Interviewer: One glutamate on a helix of the target, the bacterial sulfurtransferase TusE, meets four consecutive residues of our nanobody binder. Here are the sequences.

Target: MAQLKVGDFSLDLDEDGFIQQPEKWDKNVALALAETEGVNELSEKHWKLVNYLREYYQKFGVAPMIRKVCKDTNMKLNEIYELFPSGPAKGACKVAGLPKPTGCV

Starting binder: QVQLQESGGGLVEAGGSLRLSCLGSGLISSLSSVGWFRQAPGKEREFVASIGLFLDSTNYADSVKGRFTISRDNAKNTVYLQMSSLKPEDTAVYYCAGERFTGSYVWGQGTQVTVSS

Here is the predicted structure of the unmutated complex.
């Protein structure tokens, strides 16, 4: 099992880089996950998308469809790919500490 | 800039009800959530309730579940905390807090809630 180093501690990652202890997610974990995706800084727009994804998952227990993400954050799909080159599922959801999306990634 | 102002605190007897209000002004769109924290004398500030501003998702501390309800009125830029079945243990200064997307907080000045036995 791969490890994500966050300062002096580590979290387990699955084979696709998703954290296995979602309850331990915080801003520092998010920054560390972003680095694994080639995103070295999280701007206000990055955090807006991350916070949206976390609220959605908390409320509904699943990741949102991309059309819903774009509508609710007022972002176009190309803006999401500029923020997270691996896309909304493998990029943004991973950094947001959500479980790996099943079936639809 | 975002500013938050609490109101509605006061003295209430045990078993009573009280509604706190948190009026937001300025750049409210920079917040991901608004919530309430409280601090009793000699204790650390603790989370009470929050509401997410994208989807109105609510969270409550275990100690207040079933007794407190958080809601908001977007037309008035106001978040409410309806407190019912109040106990002396609920006595505290209640702070409204807004969480920015970056994780930092904006805090109100606090409002005193005192629950007498």
């Amino acid at each position: 099992m791969a490890q994500l180093k966050v300062g002096d501690f580590s979290l387990d990652l699955d084979e696709d880089g998703f954290i296995q202890q979602p309850e331990k997610w915080d801003k520092n974990v998010a920054l560390a996950l972003a680095e694994t995706e080639g995103v070295n800084e999280l701007s206000e727009k990055h955090w807006k998308l991350v916070n949206y994804l976390r609220e959605y998952y908390q409320k509904f227990g699943v990741a949102p469809m991309i059309r819903k993400v774009c509508k609710d954050t007022n972002m176009k799909l190309n803006e999401i790919y500029e923020l997270f080159p691996s896309g909304p599922a493998k990029g943004a959801c991973k950094v947001a500490g959500l479980p790996k999306p099943t079936g639809c990634v | 800039q975002v500013q938050l102002q609490e109101s509605g605190g006061g003295l209430v007897e045990a078993g009573g009800s009280l509604r706190l209000s948190c009026l937001g002004s300025g750049l409210i769109s920079s917040l991901s959530s608004v919530g309430w924290f409280r601090q009793a004398p000699g204790k650390e500030r603790e989370f009470v309730a929050s509401i997410g501003l994208f989807l109105d998702s609510t969270n409550y501390a275990d100690s207040v579940k079933g007794r407190f309800t958080i809601s908001r009125d977007n037309a008035k830029n106001t978040v409410y905390l309806q407190m019912s079945s109040l106990k002396p243990e609920d006595t505290a200064v209640y702070y409204c807090a807004g969480e920015r997307f970056t994780g930092s907080y904006v805090w109100g000045q606090g409002t005193q809630v005192t629950v007498s036995s």

Designer: That is target E55, hydrogen-bonded to binder residues 54 to 57 in CDR2, numbering sequentially along each chain. The structures are computed, so every effect on binding is a prediction, not a measurement.

Interviewer: Take G to D at position 52 and L to K at 55. Binder G52 grazes target E55; binder L55 rests against target Y52, E55 and Y56. Would this variant bind less well?

Designer: Yes, far less well, by prediction, with no reliable pose. Aspartate may repel target E55, and lysine may suit the tyrosines poorly.

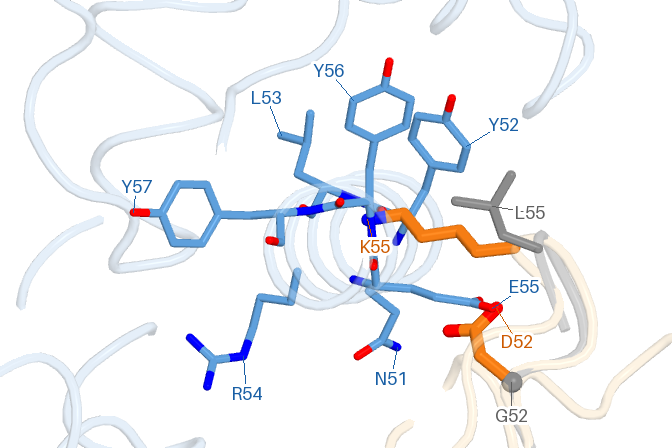
Positions 52 (D) and 55 (K), overlaid on the baseline pose near target Y52, E55 and Y56, with old side chains gray, new ones orange and target residues blue. The close-ups each come from a single predicted structure, whose polar contacts are dashed; the discussion ignores those that don't recur across predictions.

Interviewer: Next, L to R at position 55 and F to E at 101. Binder F101, in CDR3, lies against target E44, W47, K48 and N51. Is affinity expected to increase?

Designer: No, a large decrease is expected, and docking is uncertain. Both mutations put charge where hydrophobic side chains meet target aromatics.

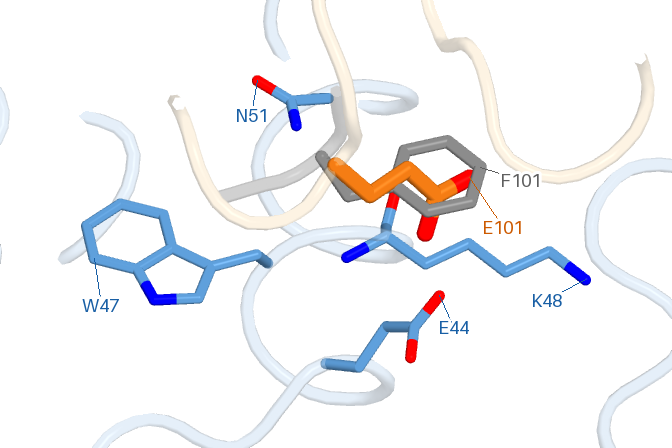
F to E at 101, overlaid near target E44, W47 and K48.

Interviewer: Verdict on G to P at position 52, beside target E55, with F to T at 101, against target W47?

Designer: Predicted to be strongly detrimental, without a dependable pose. Proline could distort CDR2, and threonine offers much less surface.

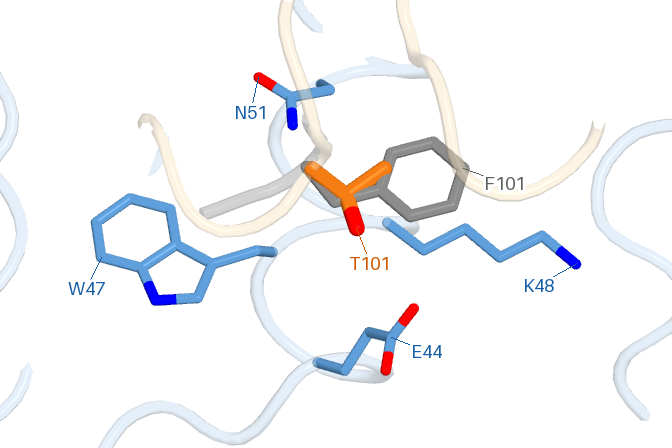
F to T at 101, overlaid near target W47 and N51.

Interviewer: Characterise S to D at position 30, which skims target E44, with F to W at 54, which contacts target K48, N51 and Y52.

Designer: Essentially unchanged predicted binding. Tryptophan reaches target T73 but leaves N51, while aspartate puts like charge near target E44. Gains and losses may cancel.

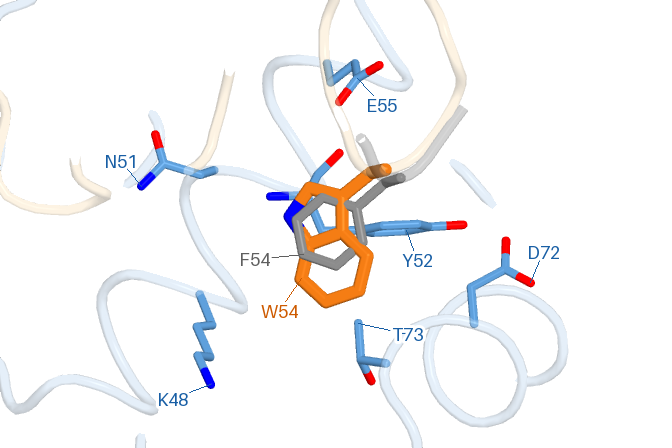
F to W at 54, among target K48, Y52 and T73.

Interviewer: Could you check whether G to N at position 52, by target E55, and F to L at 101, on target W47, make a stronger partner?

Designer: No, a much weaker one in the model, with no trustworthy pose. Leucine may not replace a flat ring, or asparagine may crowd the loop.

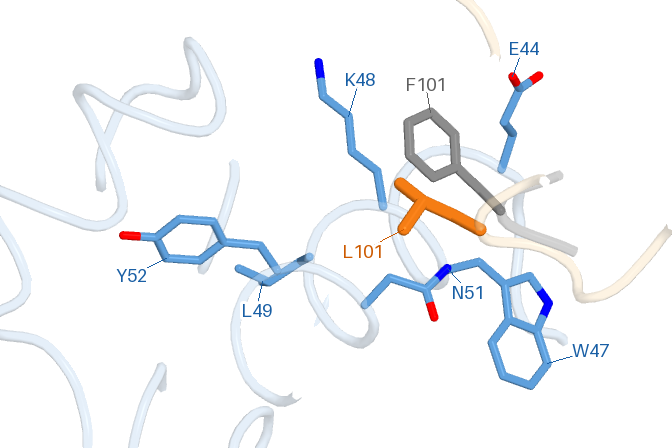
F to L at 101, overlaid near target W47 and K48.

Interviewer: Is G to H at position 52, near target E55, with F to H at 54, against target Y52, worse at binding?

Designer: Yes, predicted to be much worse, with no settled pose. Histidine adds bulk at one position and polarity at the other; either could matter.

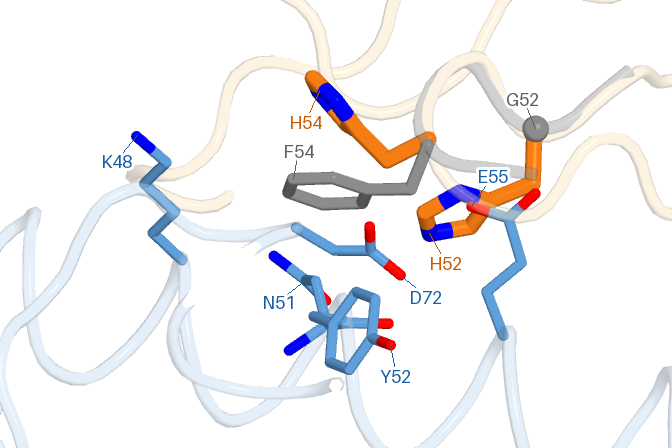
Histidines at 52 and 54, overlaid near target N51, Y52 and E55.

Interviewer: Would G to R at position 52, beside target E55, and L to D at 55, on the target tyrosines, bind less well?

Designer: Yes, far less well in the prediction, and placement is unreliable. Arginine could complement target E55, but may lack room, while aspartate sacrifices a hydrophobic contact.

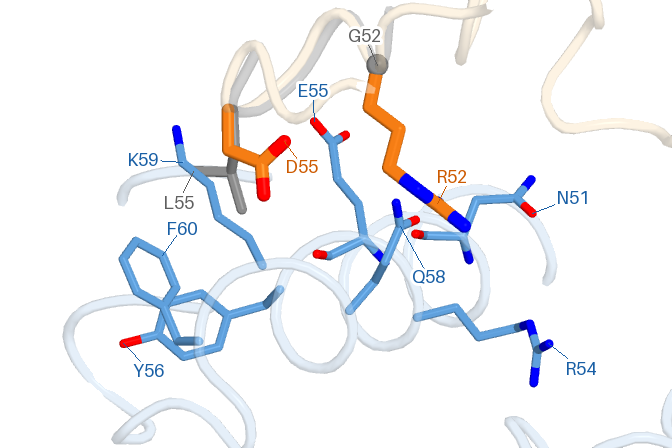
Positions 52 (R) and 55 (D), overlaid near target E55, Y56 and K59.

Interviewer: Now L to V at position 31, which has no steady contact, and S to N at 57, which hydrogen-bonds to target E55. Is affinity expected to increase?

Designer: No, a decrease is expected. Asparagine bonds to the backbone of target E55, and binder N59 loses its hydrogen bond to target Q58. That may contribute, though valine could also alter CDR1.

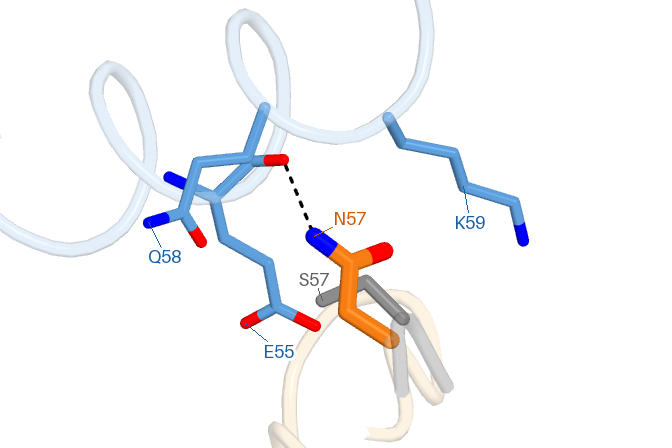
S to N at 57, beside target E55, Q58 and K59.

Interviewer: Verdict on S to D at position 29, without steady contact, and T to M at 58, which brushes target Q58?

Designer: Predicted to be beneficial, so this becomes the baseline. Neither new residue touches the target consistently, and the contacts don't explain the gain.

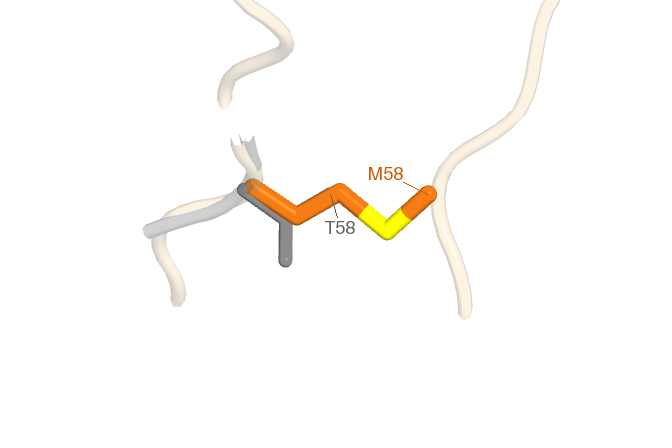
T to M at 58, with no target residue close enough to draw.

Interviewer: Characterise F to W at position 54, against target K48, N51 and Y52, together with S to N at 57, bonded to target E55.

Designer: Severely impaired predicted binding. The new residues hydrogen-bond to target N51 and Q58, respectively, but binder L55 leaves target Y52, and binder F101 loses its contact with target E44 and its bond to N51. Together they may shift the fit unfavorably.

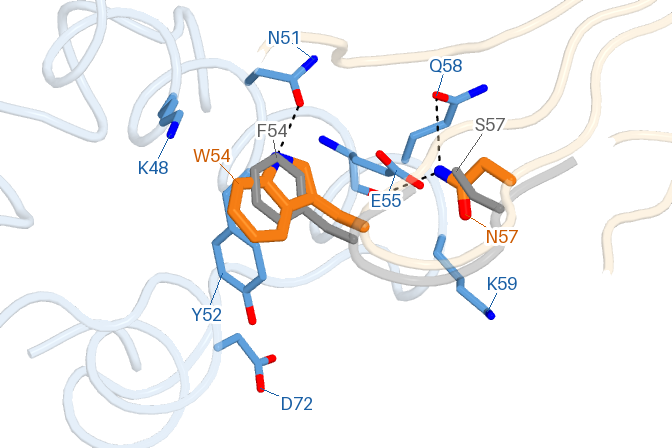
Positions 54 (W) and 57 (N), near target N51, E55 and Q58.

Interviewer: Does L to F at position 53, which grazes target E55, give a stronger partner alongside F to W at 54, on target K48, N51 and Y52?

Designer: Yes, a stronger predicted partner, and both mutations carry forward. Tryptophan keeps those contacts, reaches target T73, and hydrogen-bonds to target N51 and the K48 backbone. Binder D29 also bonds to target K48, though some packing elsewhere goes. Binder F53 still only grazes the target; it may help seat the tryptophan, whose effect seems to depend on its neighbors.

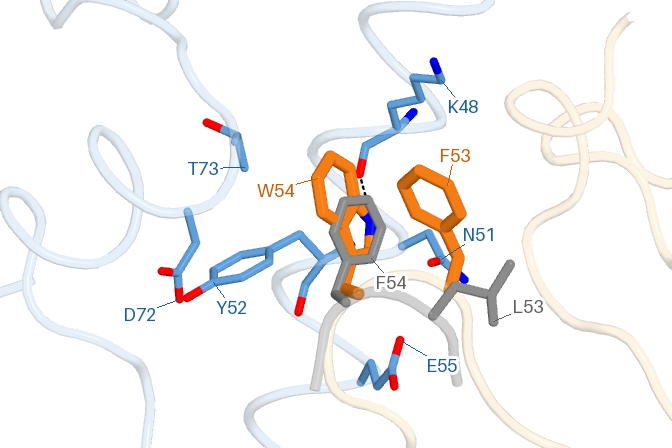
Positions 53 (F) and 54 (W), near target K48, N51 and T73.

Interviewer: Consider S to L at position 57, bonded to target E55, and F to G at 101, against target W47, K48 and N51. Is it worse?

Designer: Yes, computed to be far worse. Leucine reaches target Q58 and K59 but lacks serine's side-chain hydrogen bond. Glycine hardly touches the target, and binder D29 and W54 lose their bonds to target K48. Removing the ring plausibly loosens that region.

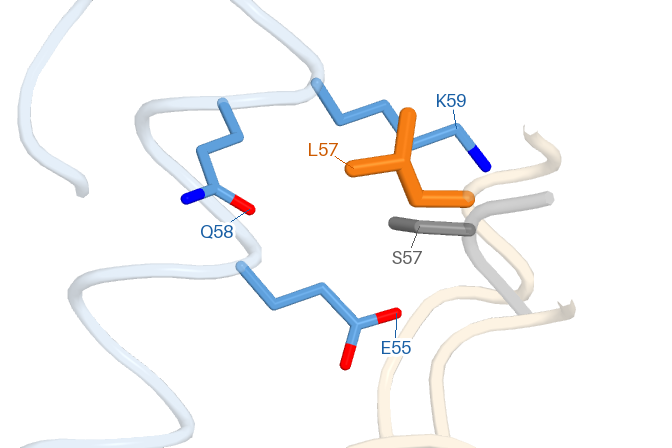
S to L at 57, beside target E55, Q58 and K59.

Interviewer: Would S to R at position 57 and N to H at 59 bind less well? They currently hydrogen-bond to target E55 and Q58, respectively.

Designer: Yes, predicted binding falls sharply, leaving no credible pose. Arginine may be too long here, or repelled by target K59.

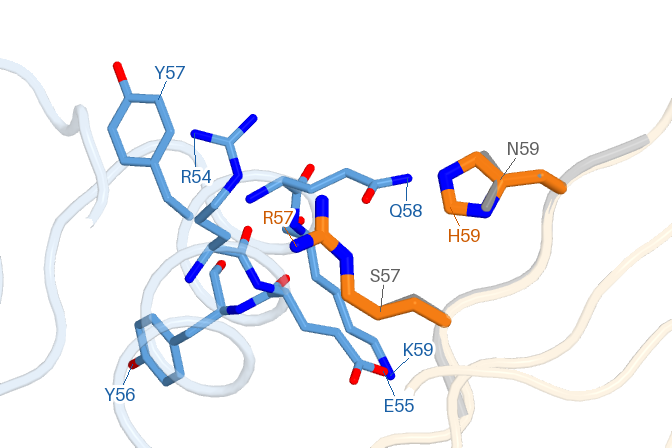
Positions 57 (R) and 59 (H), overlaid near target E55, Q58 and K59.

Interviewer: Is S to V at position 32, which skims target N51, with L to A at 55, against target E55 and Y56, expected to increase affinity?

Designer: No, a large decrease is expected, with uncertain docking. Alanine is probably too short to cover target Y56, though valine may share the blame.

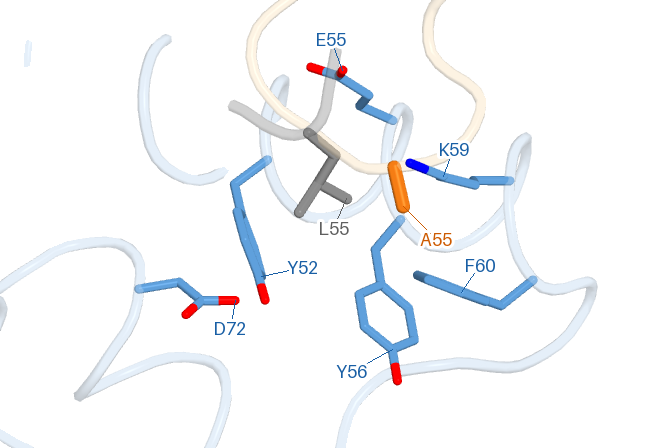
L to A at 55, overlaid near target E55 and Y56.

Interviewer: Verdict on S to H at position 30, grazing target E44, and D to K at 56, whose backbone bonds to target E55?

Designer: Detrimental, by prediction. Histidine gains packing and a hydrogen bond with target E44, and lysine keeps the backbone bond, so the contacts leave the decline unexplained.

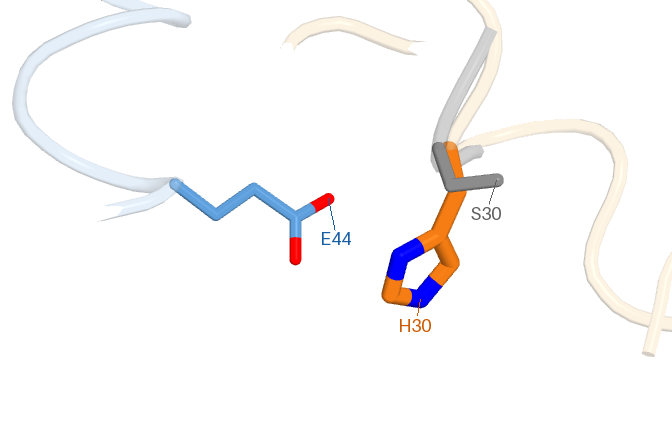
S to H at 30, beside target E44.

Interviewer: Characterise F to Y at position 53, which brushes target E55, with S to N at 57, which hydrogen-bonds to it.

Designer: Improved predicted binding, giving a new baseline. Tyrosine's backbone bonds to target E55, while asparagine bonds to that residue's backbone and contacts target K59. Binder N59 loses target Q58. Asparagine also appears in variants that fare worse, so its value probably depends on context.

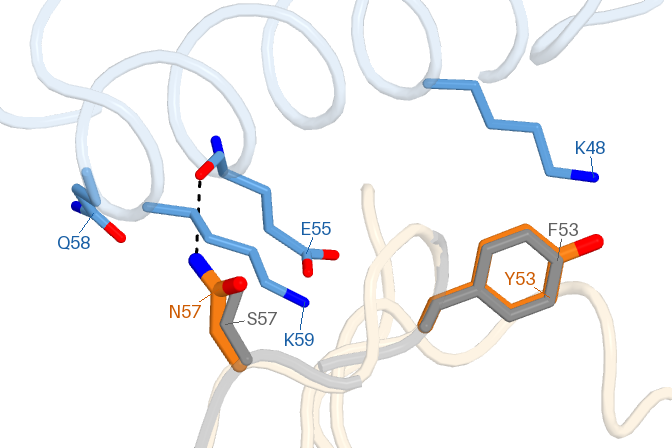
Positions 53 (Y) and 57 (N), near target E55 and K59.

Interviewer: Do S to A at position 32, grazing target N51 and E55, and T to H at 102, against target E44, make a stronger partner?

Designer: No, a weaker one in the model. Histidine packs against target W47 instead, and alanine only skims target N51. Binder N59 regains target Q58, but binder Y53 loses its bond to target E55, perhaps the costlier change.

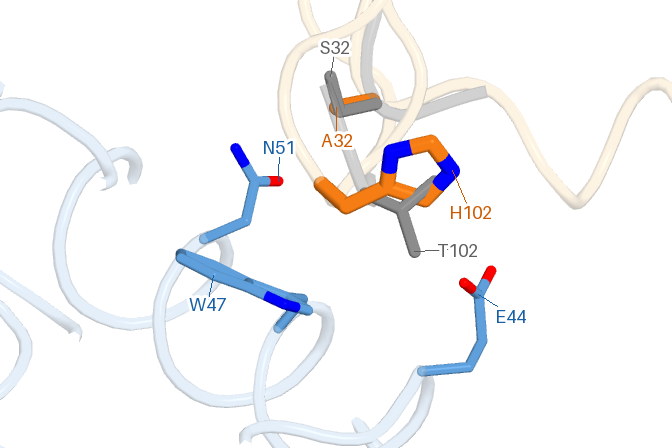
Positions 32 (A) and 102 (H), near target E44, W47 and N51.

Interviewer: Is S to Y at position 30, near target E44, with F to Y at 101 worse? Binder F101 covers target W47, K48 and N51, and its backbone bonds to target K27.

Designer: Yes, predicted to be far worse. Binder Y30 hardly touches the target. Binder Y101 keeps the packing but loses the bond, and binder D29 and W54 lose hydrogen bonds too. Even an added hydroxyl may disturb the fit, though neither mutation is isolated.

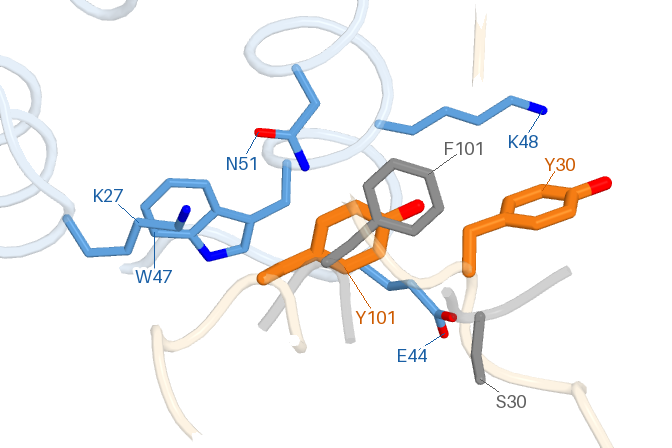
Tyrosines at 30 and 101, near target K27, E44 and W47.

Interviewer: Would Y to G at position 53, backbone-bonded to target E55, and G to Y at 103, which brushes target K27, bind less well?

Designer: Yes, far less well by prediction, with no convincing pose. Glycine may slacken CDR2, and tyrosine may crowd CDR3.

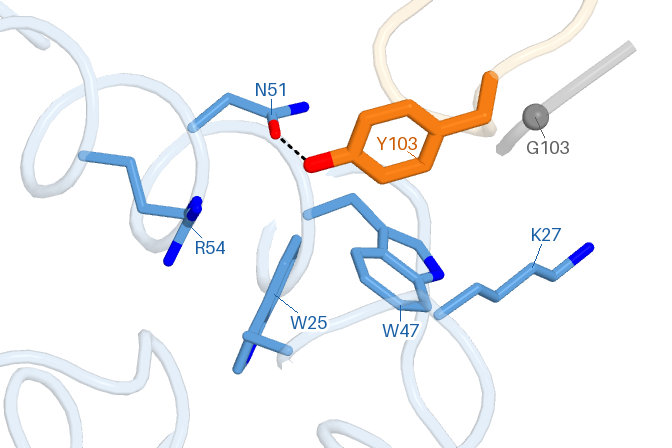
G to Y at 103, overlaid near target K27 and W47.

Interviewer: Which design is best overall?

Designer: The one carrying D29, Y53, W54, N57 and M58. It has a confidently modelled interface and is predicted to bind far better than the start.

Its sequence: QVQLQESGGGLVEAGGSLRLSCLGSGLIDSLSSVGWFRQAPGKEREFVASIGYWLDNMNYADSVKGRFTISRDNAKNTVYLQMSSLKPEDTAVYYCAGERFTGSYVWGQGTQVTVSS

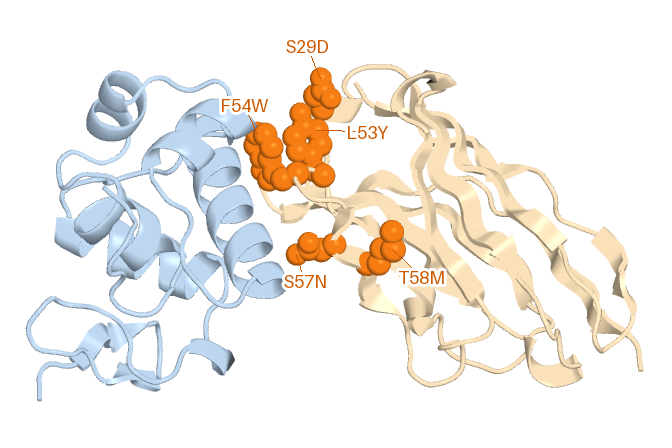
The final complex, target pale blue and binder pale orange, with changed side chains as orange spheres.

Interviewer: What does this target want from a binder?

Designer: The predictions favor a CDR2 backbone that hydrogen-bonds to target E55, with an aromatic at binder position 53 and a small polar residue at 57. They favor tryptophan at 54, given suitable neighbors, spanning target K48, N51, Y52 and T73; leucine at 55 against target Y56; and phenylalanine at 101 over target W47.

They disfavor charge or truncation at binder positions 55 and 101, bulky side chains at 57, and replacing binder G52. Because the mutations all come in pairs, these preferences are inferences, and extra hydrogen bonds alone do not ensure better predicted binding.